# Designing a minibinder for an Asp23/Gls24 family protein

This site on an Asp23/Gls24 family protein from Pseudonocardiales poses a mixed chemical problem. A strand offers backbone hydrogen bonds, while hydrophobic side chains lie among both acidic and basic ones. A binder has to cover the greasy surfaces without stranding a charge away from water.

Target sequence: MTQPDVDRIAAAVLACPLVAGLHGGRFGEAATYLPGRRVAGIRVTATEVFVHVTGRYPATVRQIGDAVQACAGTHTADLPLTVTVEDLDLPTVQPGPTPPSPVKEPSP

Starting minibinder, 89 residues: SNYFFFQHLSPSMALLFVLAVLYRRGKPVSDKLLEEVAKELSKISGKSEYLEALKSYSKKEKESLKRKARVNPKIENFEEAEKIADKLQ

All structures and binding changes described here are computer predictions, not laboratory measurements.

At the start, binder His8 and Ser10 form backbone hydrogen bonds with target Val85, and binder Met13 lies across the target from Val85 to Leu88. Binder Glu61 and Lys68 form salt bridges with target Arg26 and Asp87, respectively. Each step modifies the best design so far and is compared with it.

1. F6W+A53E+P73K gives a large predicted gain in binding. Binder Glu53 rests against target Arg26, which alanine only grazed, plausibly a good match of charges. Lys73 gives up proline's contact with target Leu90, and position 6 has no stable target contact before or after. Elsewhere, binder Asn72 reaches target Tyr57 and binder Glu76 reaches target Val61. No single substitution can take the credit, and all three carry forward.

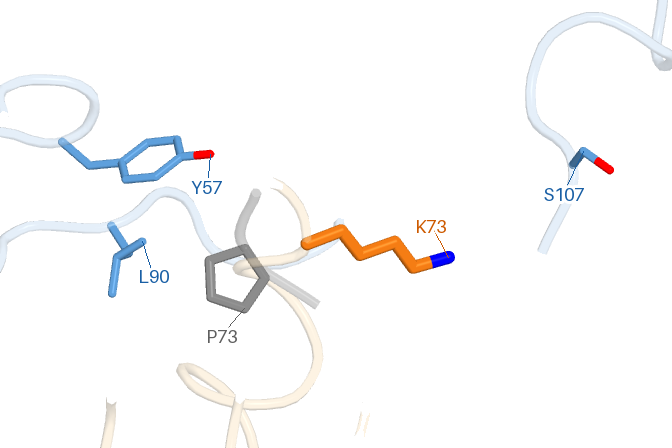
P73K near target Tyr57, Leu90 and Ser107, with the old side chain gray, the new one orange and target residues blue. Dashes in these pictures mark polar contacts in a single prediction; the text counts only contacts that most of the models share.

2. With E61A+K73E, computed binding goes down sharply. Alanine removes the salt bridge to target Arg26, while position 73 still makes no lasting contact. The binder shifts, losing its Asn72 and Phe78 contacts with target Tyr57 and Val61. Binder Glu53 now pairs with Arg26, apparently without compensating. Both substitutions are dropped.

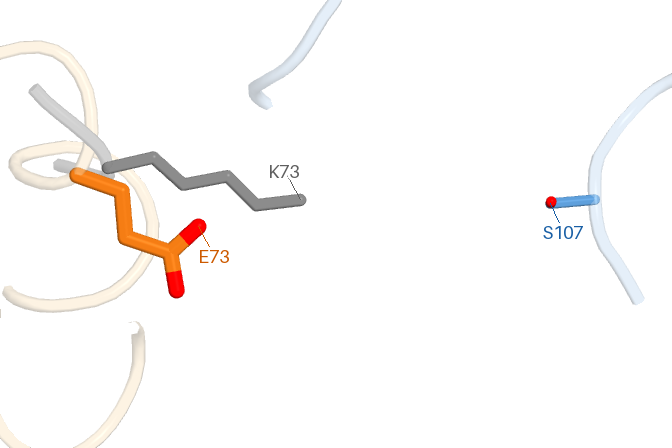
K73E, shown with target Ser107.

3. F17E+K74N is predicted to improve binding. Binder Lys74 only brushed target Tyr57, whereas Asn74 sits against target Pro58 and hydrogen-bonds to its backbone, a job suited to a short amide. Glu17 loses most of phenylalanine's contact with target Val61, but binder Phe4 now meets that valine. Binder Lys73 gains a backbone hydrogen bond to target Tyr57, and binder Glu76 trades target Val61 for Thr60. The pair is kept, its separate contributions unresolved.

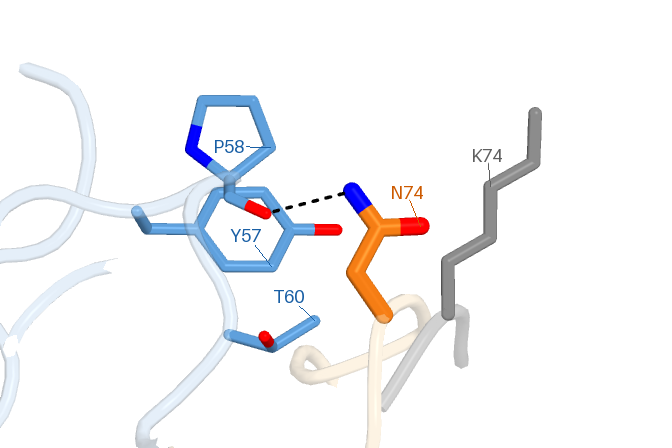
K74N with target Tyr57, Pro58 and Thr60, the old binder overlaid on the new pose.

4. S56W leaves predicted binding essentially unchanged. The backbone hydrogen bond to target Arg26 survives, while serine's other bond to it gives way to ring contact with target Phe27. Binder Phe4 and Asn74 lose some packing, so gains and losses may cancel. Ser56 stays.

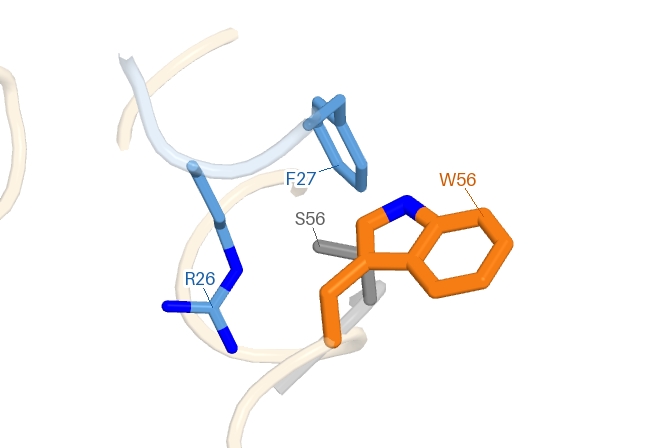
S56W beside target Arg26 and Phe27.

5. R67L makes little difference to computed binding. Binder Arg67 only skims target Leu90, and leucine finds no steady partner, so there seems little to lose or gain in this design. Arginine is retained.

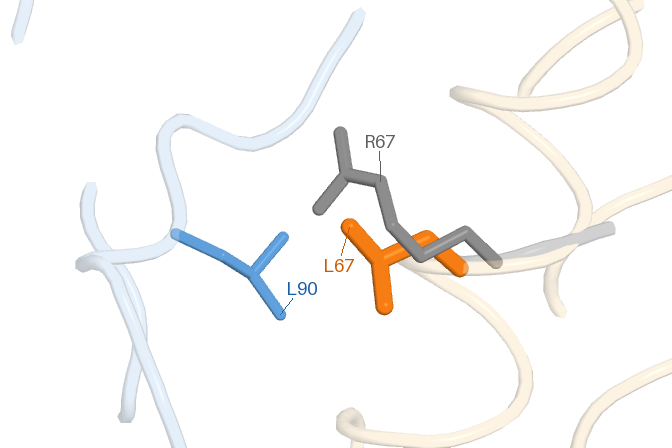
R67L and target Leu90.

6. L9F+E53D+E76K is predicted to impair binding. Lys76 loses glutamate's hydrogen bond to target Thr60 and salt bridge to target Arg62, as one would expect of a charge reversal. The shorter Asp53 hardly reaches target Arg26, while Phe9 still covers target Val61. The lost contacts are likely culprits, though their effects cannot be separated. None of the three is kept.

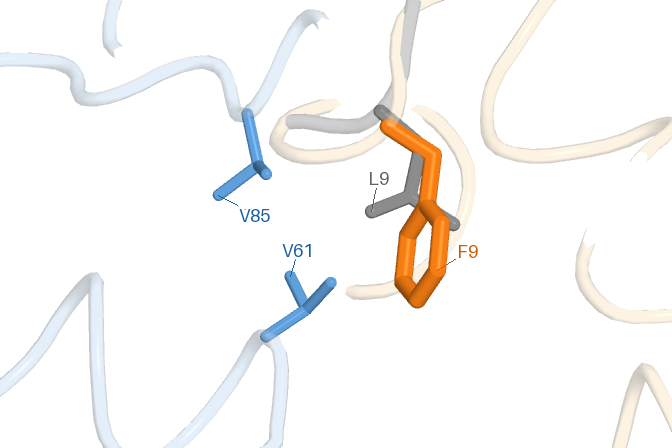
L9F with target Val61 and Val85.

7. L9K+N74E produces a large predicted loss. Lys9 still touches target Val61, but brings a charge to a hydrophobic surface. Glu74 stays against target Pro58 without the hydrogen bond, since a carboxylate cannot donate one to a backbone carbonyl. Either mismatch could be responsible, and the pair is discarded.

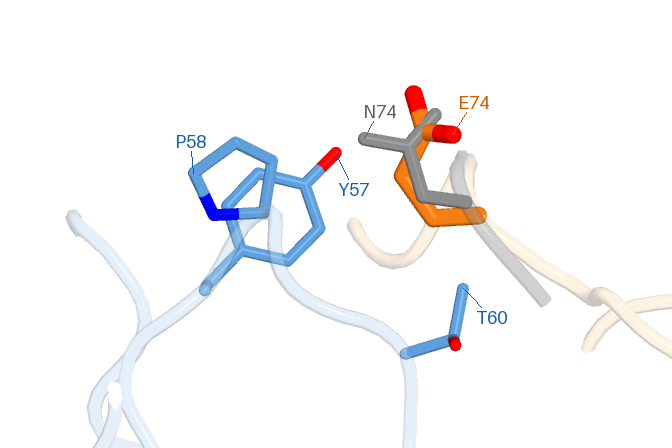
N74E near target Tyr57, Pro58 and Thr60.

8. The E17L variant is predicted to bind more weakly. Leucine, like glutamate, scarcely meets target Val61, so the added hydrophobicity buys no packing. Binder Phe4 loses target Val61 and Arg62, and binder Glu53 loses target Arg26, suggesting an indirect effect. Glu17 stays.

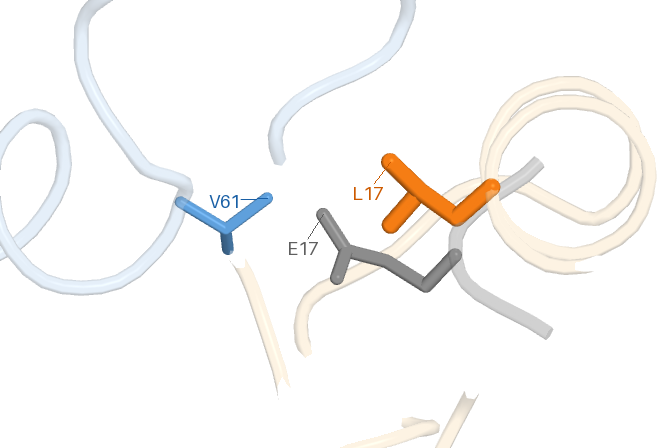
E17L and target Val61.

9. M13K+S56Q+N74W is predicted to destabilize the complex severely. No reliable bound arrangement emerges, so new contacts cannot be read. Previously, binder Met13 covered target Val85 through Leu88, while Ser56 and Asn74 hydrogen-bonded to target Arg26 and Pro58. A charge at the first site or extra bulk at the others might be the cause. The set is rejected.

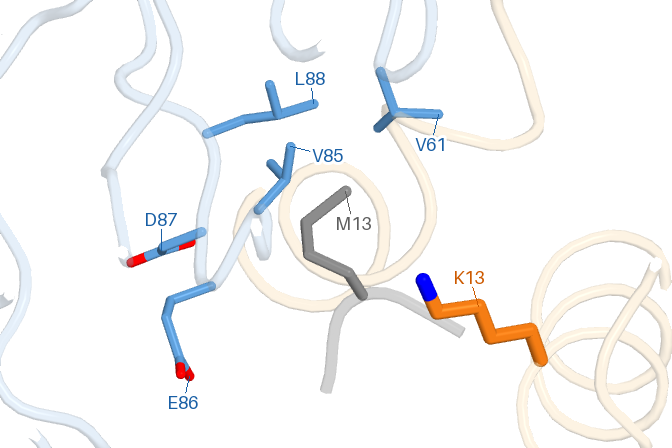
M13K overlaid on the earlier pose, with target Val61, Val85, Glu86, Asp87 and Leu88.

10. E17A lowers computed binding. The faint contact with target Val61 disappears, as do the hydrogen bonds from binder Asn74 and Glu76 to target Pro58 and Thr60. Glutamate is retained, having outperformed both leucine and alanine, although its direct contacts do not explain why.

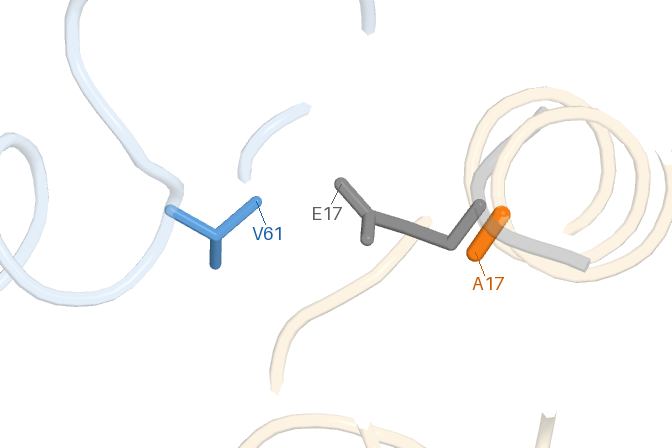
E17A, shown with target Val61.

11. V71E is predicted to stabilize the complex. Glu71 keeps valine's contact with target Leu90 but lets go of target Pro95. Binder Arg67 and Glu76 gain hydrogen bonds to the backbone of target Leu90 and Arg62, while binder Asn74 loses its packing against target Pro58 but keeps the hydrogen bond. Perhaps the flexible, polar glutamate lets this end of the helix settle better. It carries forward.

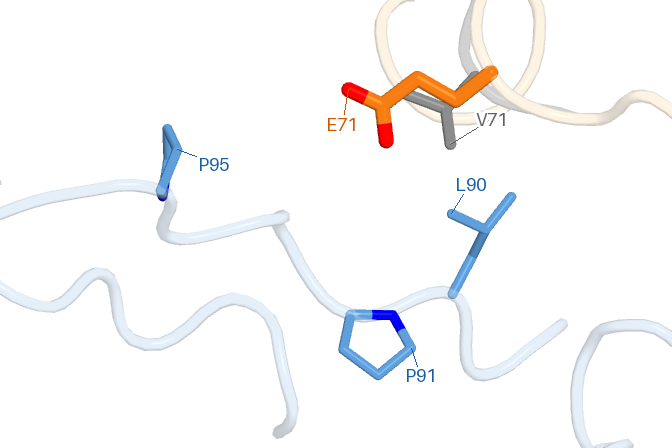
V71E beside target Leu90, Pro91 and Pro95.

12. E61Y+E71M brings a steep predicted loss. The binder can no longer be placed with confidence. Tyrosine lacks the charge that paired binder Glu61 with target Arg26, a likely cause, though replacing Glu71 beside target Leu90 may also contribute. Both glutamates stay.

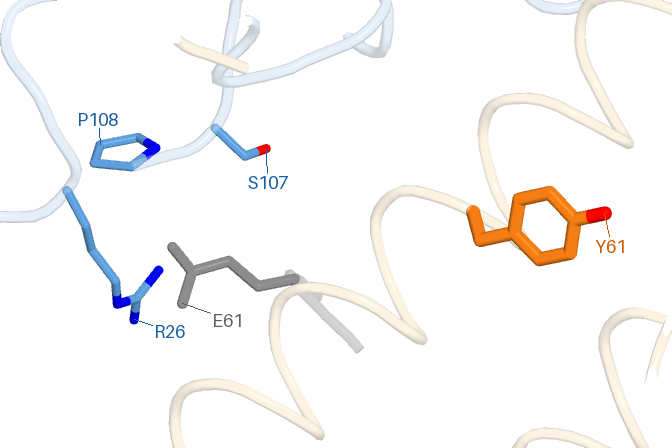
E61Y superimposed on the earlier pose, with target Arg26, Ser107 and Pro108.

13. E61A+N74M+E76R is predicted to impair binding greatly. The bound geometry becomes uncertain. These substitutions remove the acidic partners of target Arg26 and Arg62, along with the amide that bonded to target Pro58, and binder Arg76 could repel Arg62. The best design so far stands.

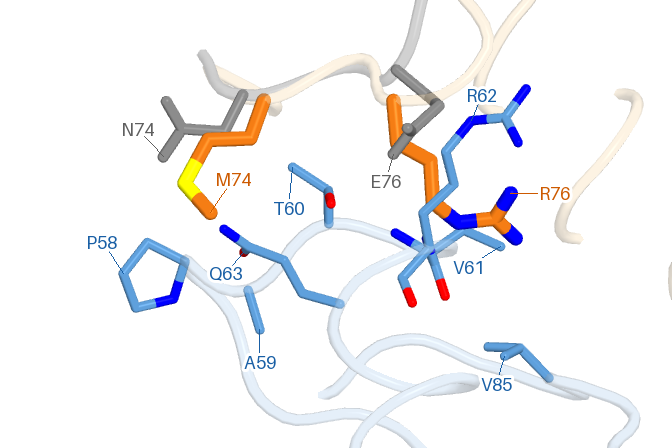
E76R and N74M overlaid on the earlier pose, with target Pro58 through Gln63 and Val85.

14. With Y57E, computed binding falls a long way. Binder Tyr57 lay against target Arg26, and the variant has no dependable pose. Aromatic rings pair well with arginine's flat, charged end, so an opposite charge may be a poor replacement. The ring may also support the binder's fold. Tyrosine is kept.

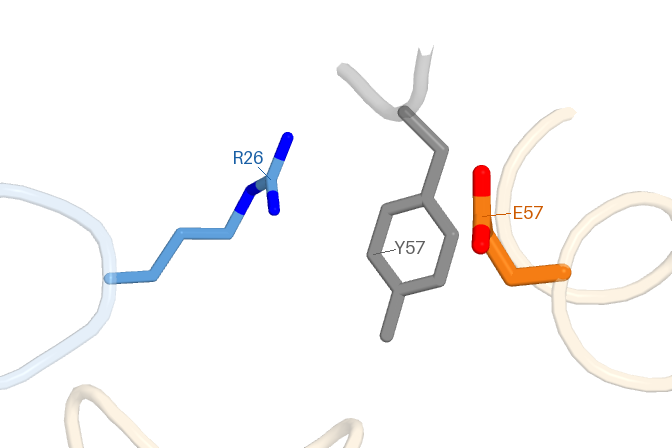
Y57E placed on the earlier pose beside target Arg26.

15. F4N+E71L+N72R yields a predicted loss. Asn4 forfeits phenylalanine's packing against target Val61 and Arg62, though binder Phe5 and Tyr3 move in. Leu71 still meets target Leu90, and position 72 switches from target Tyr57 to Leu88. Binder Arg67 and Lys68 lose their hydrogen bonds to the target backbone, which may add to the cost. All three are dropped.

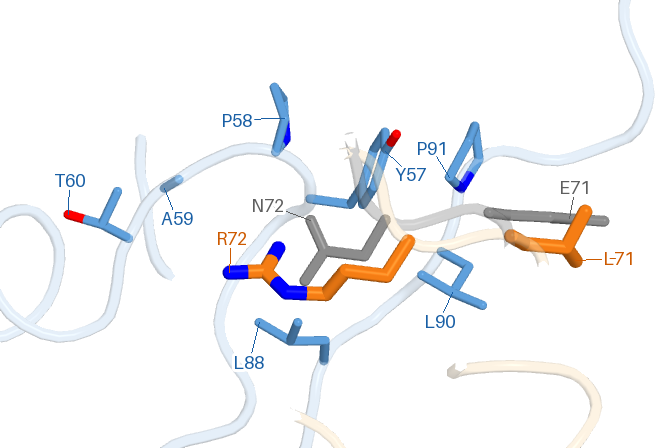
N72R and E71L with target Tyr57 through Thr60, Leu88, Leu90 and Pro91.

16. The L9P variant is predicted to bind far more weakly. Proline still touches target Val61, and binder Ser10 even adds a hydrogen bond to target Val85. However, binder Arg67 and Glu71 lose target Leu90, and Glu76 loses its bond to the backbone of target Arg62. Proline's rigid ring may alter how the whole binder sits. Leu9 stays.

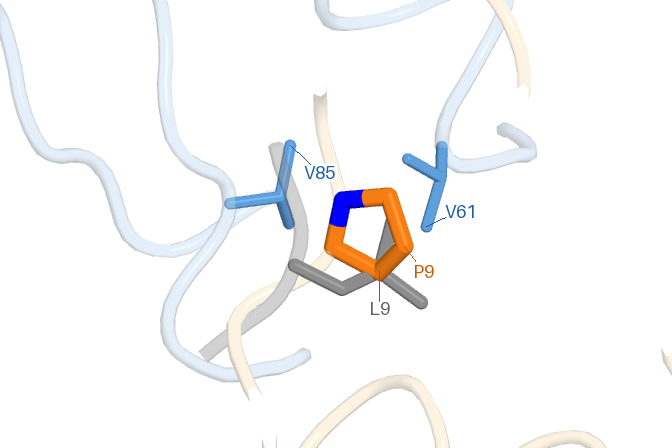
L9P near target Val61 and Val85.

17. E61P is predicted to destabilize the complex strongly. The salt bridge to target Arg26 is lost, and binder Glu53 again takes it up without rescuing the result. Proline may also distort the helix, so charge need not be the whole explanation. The substitution is rejected.

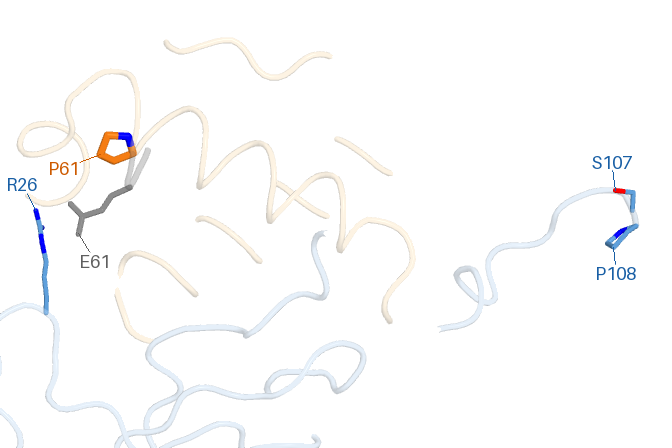
E61P with target Arg26, Ser107 and Pro108.

The best design overall combines steps 1, 3 and 11 as F6W+F17E+A53E+V71E+P73K+K74N. It has a confidently modelled interface and is predicted to bind much more tightly than the start.

Final sequence: SNYFFWQHLSPSMALLEVLAVLYRRGKPVSDKLLEEVAKELSKISGKSEYLEELKSYSKKEKESLKRKARENKNIENFEEAEKIADKLQ

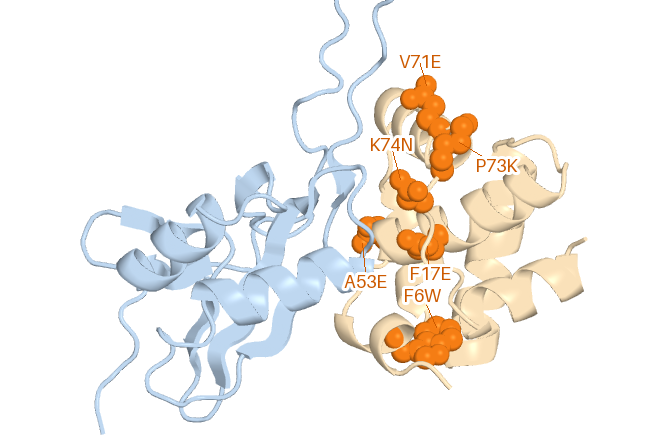
The final complex, with the target pale blue, the binder pale orange and side chains that differ from the start as orange spheres.

For this target, the predictions favor a binder that pairs backbones with target Val85 through positions 8 and 10, lays Met13 along that strand, and surrounds target Val61 with hydrophobic Phe4, Leu9 and Phe78. Target Arg26 is best served by an acid at binder position 61 and an aromatic ring at 57, with Glu53 alongside.

The favored design also pairs binder Glu76 with target Arg62 and binder Lys68 with target Asp87, and offers target Pro58 a hydrogen-bond donor at position 74. Single substitutions support glutamate at binder positions 17 and 71, while 56 tolerates tryptophan and 67 tolerated leucine before Glu71 arrived. The evidence for positions 4, 13, 53, 74 and 76 comes only from combined changes, and that for 8, 10, 68 and 78 from contacts alone.

The predictions argue against proline at binder positions 9 or 61, an acid at 57, and leucine or alanine at 17. Less directly, they also discourage putting charge at 9 or 13, or removing the acids that pair with the target's arginines.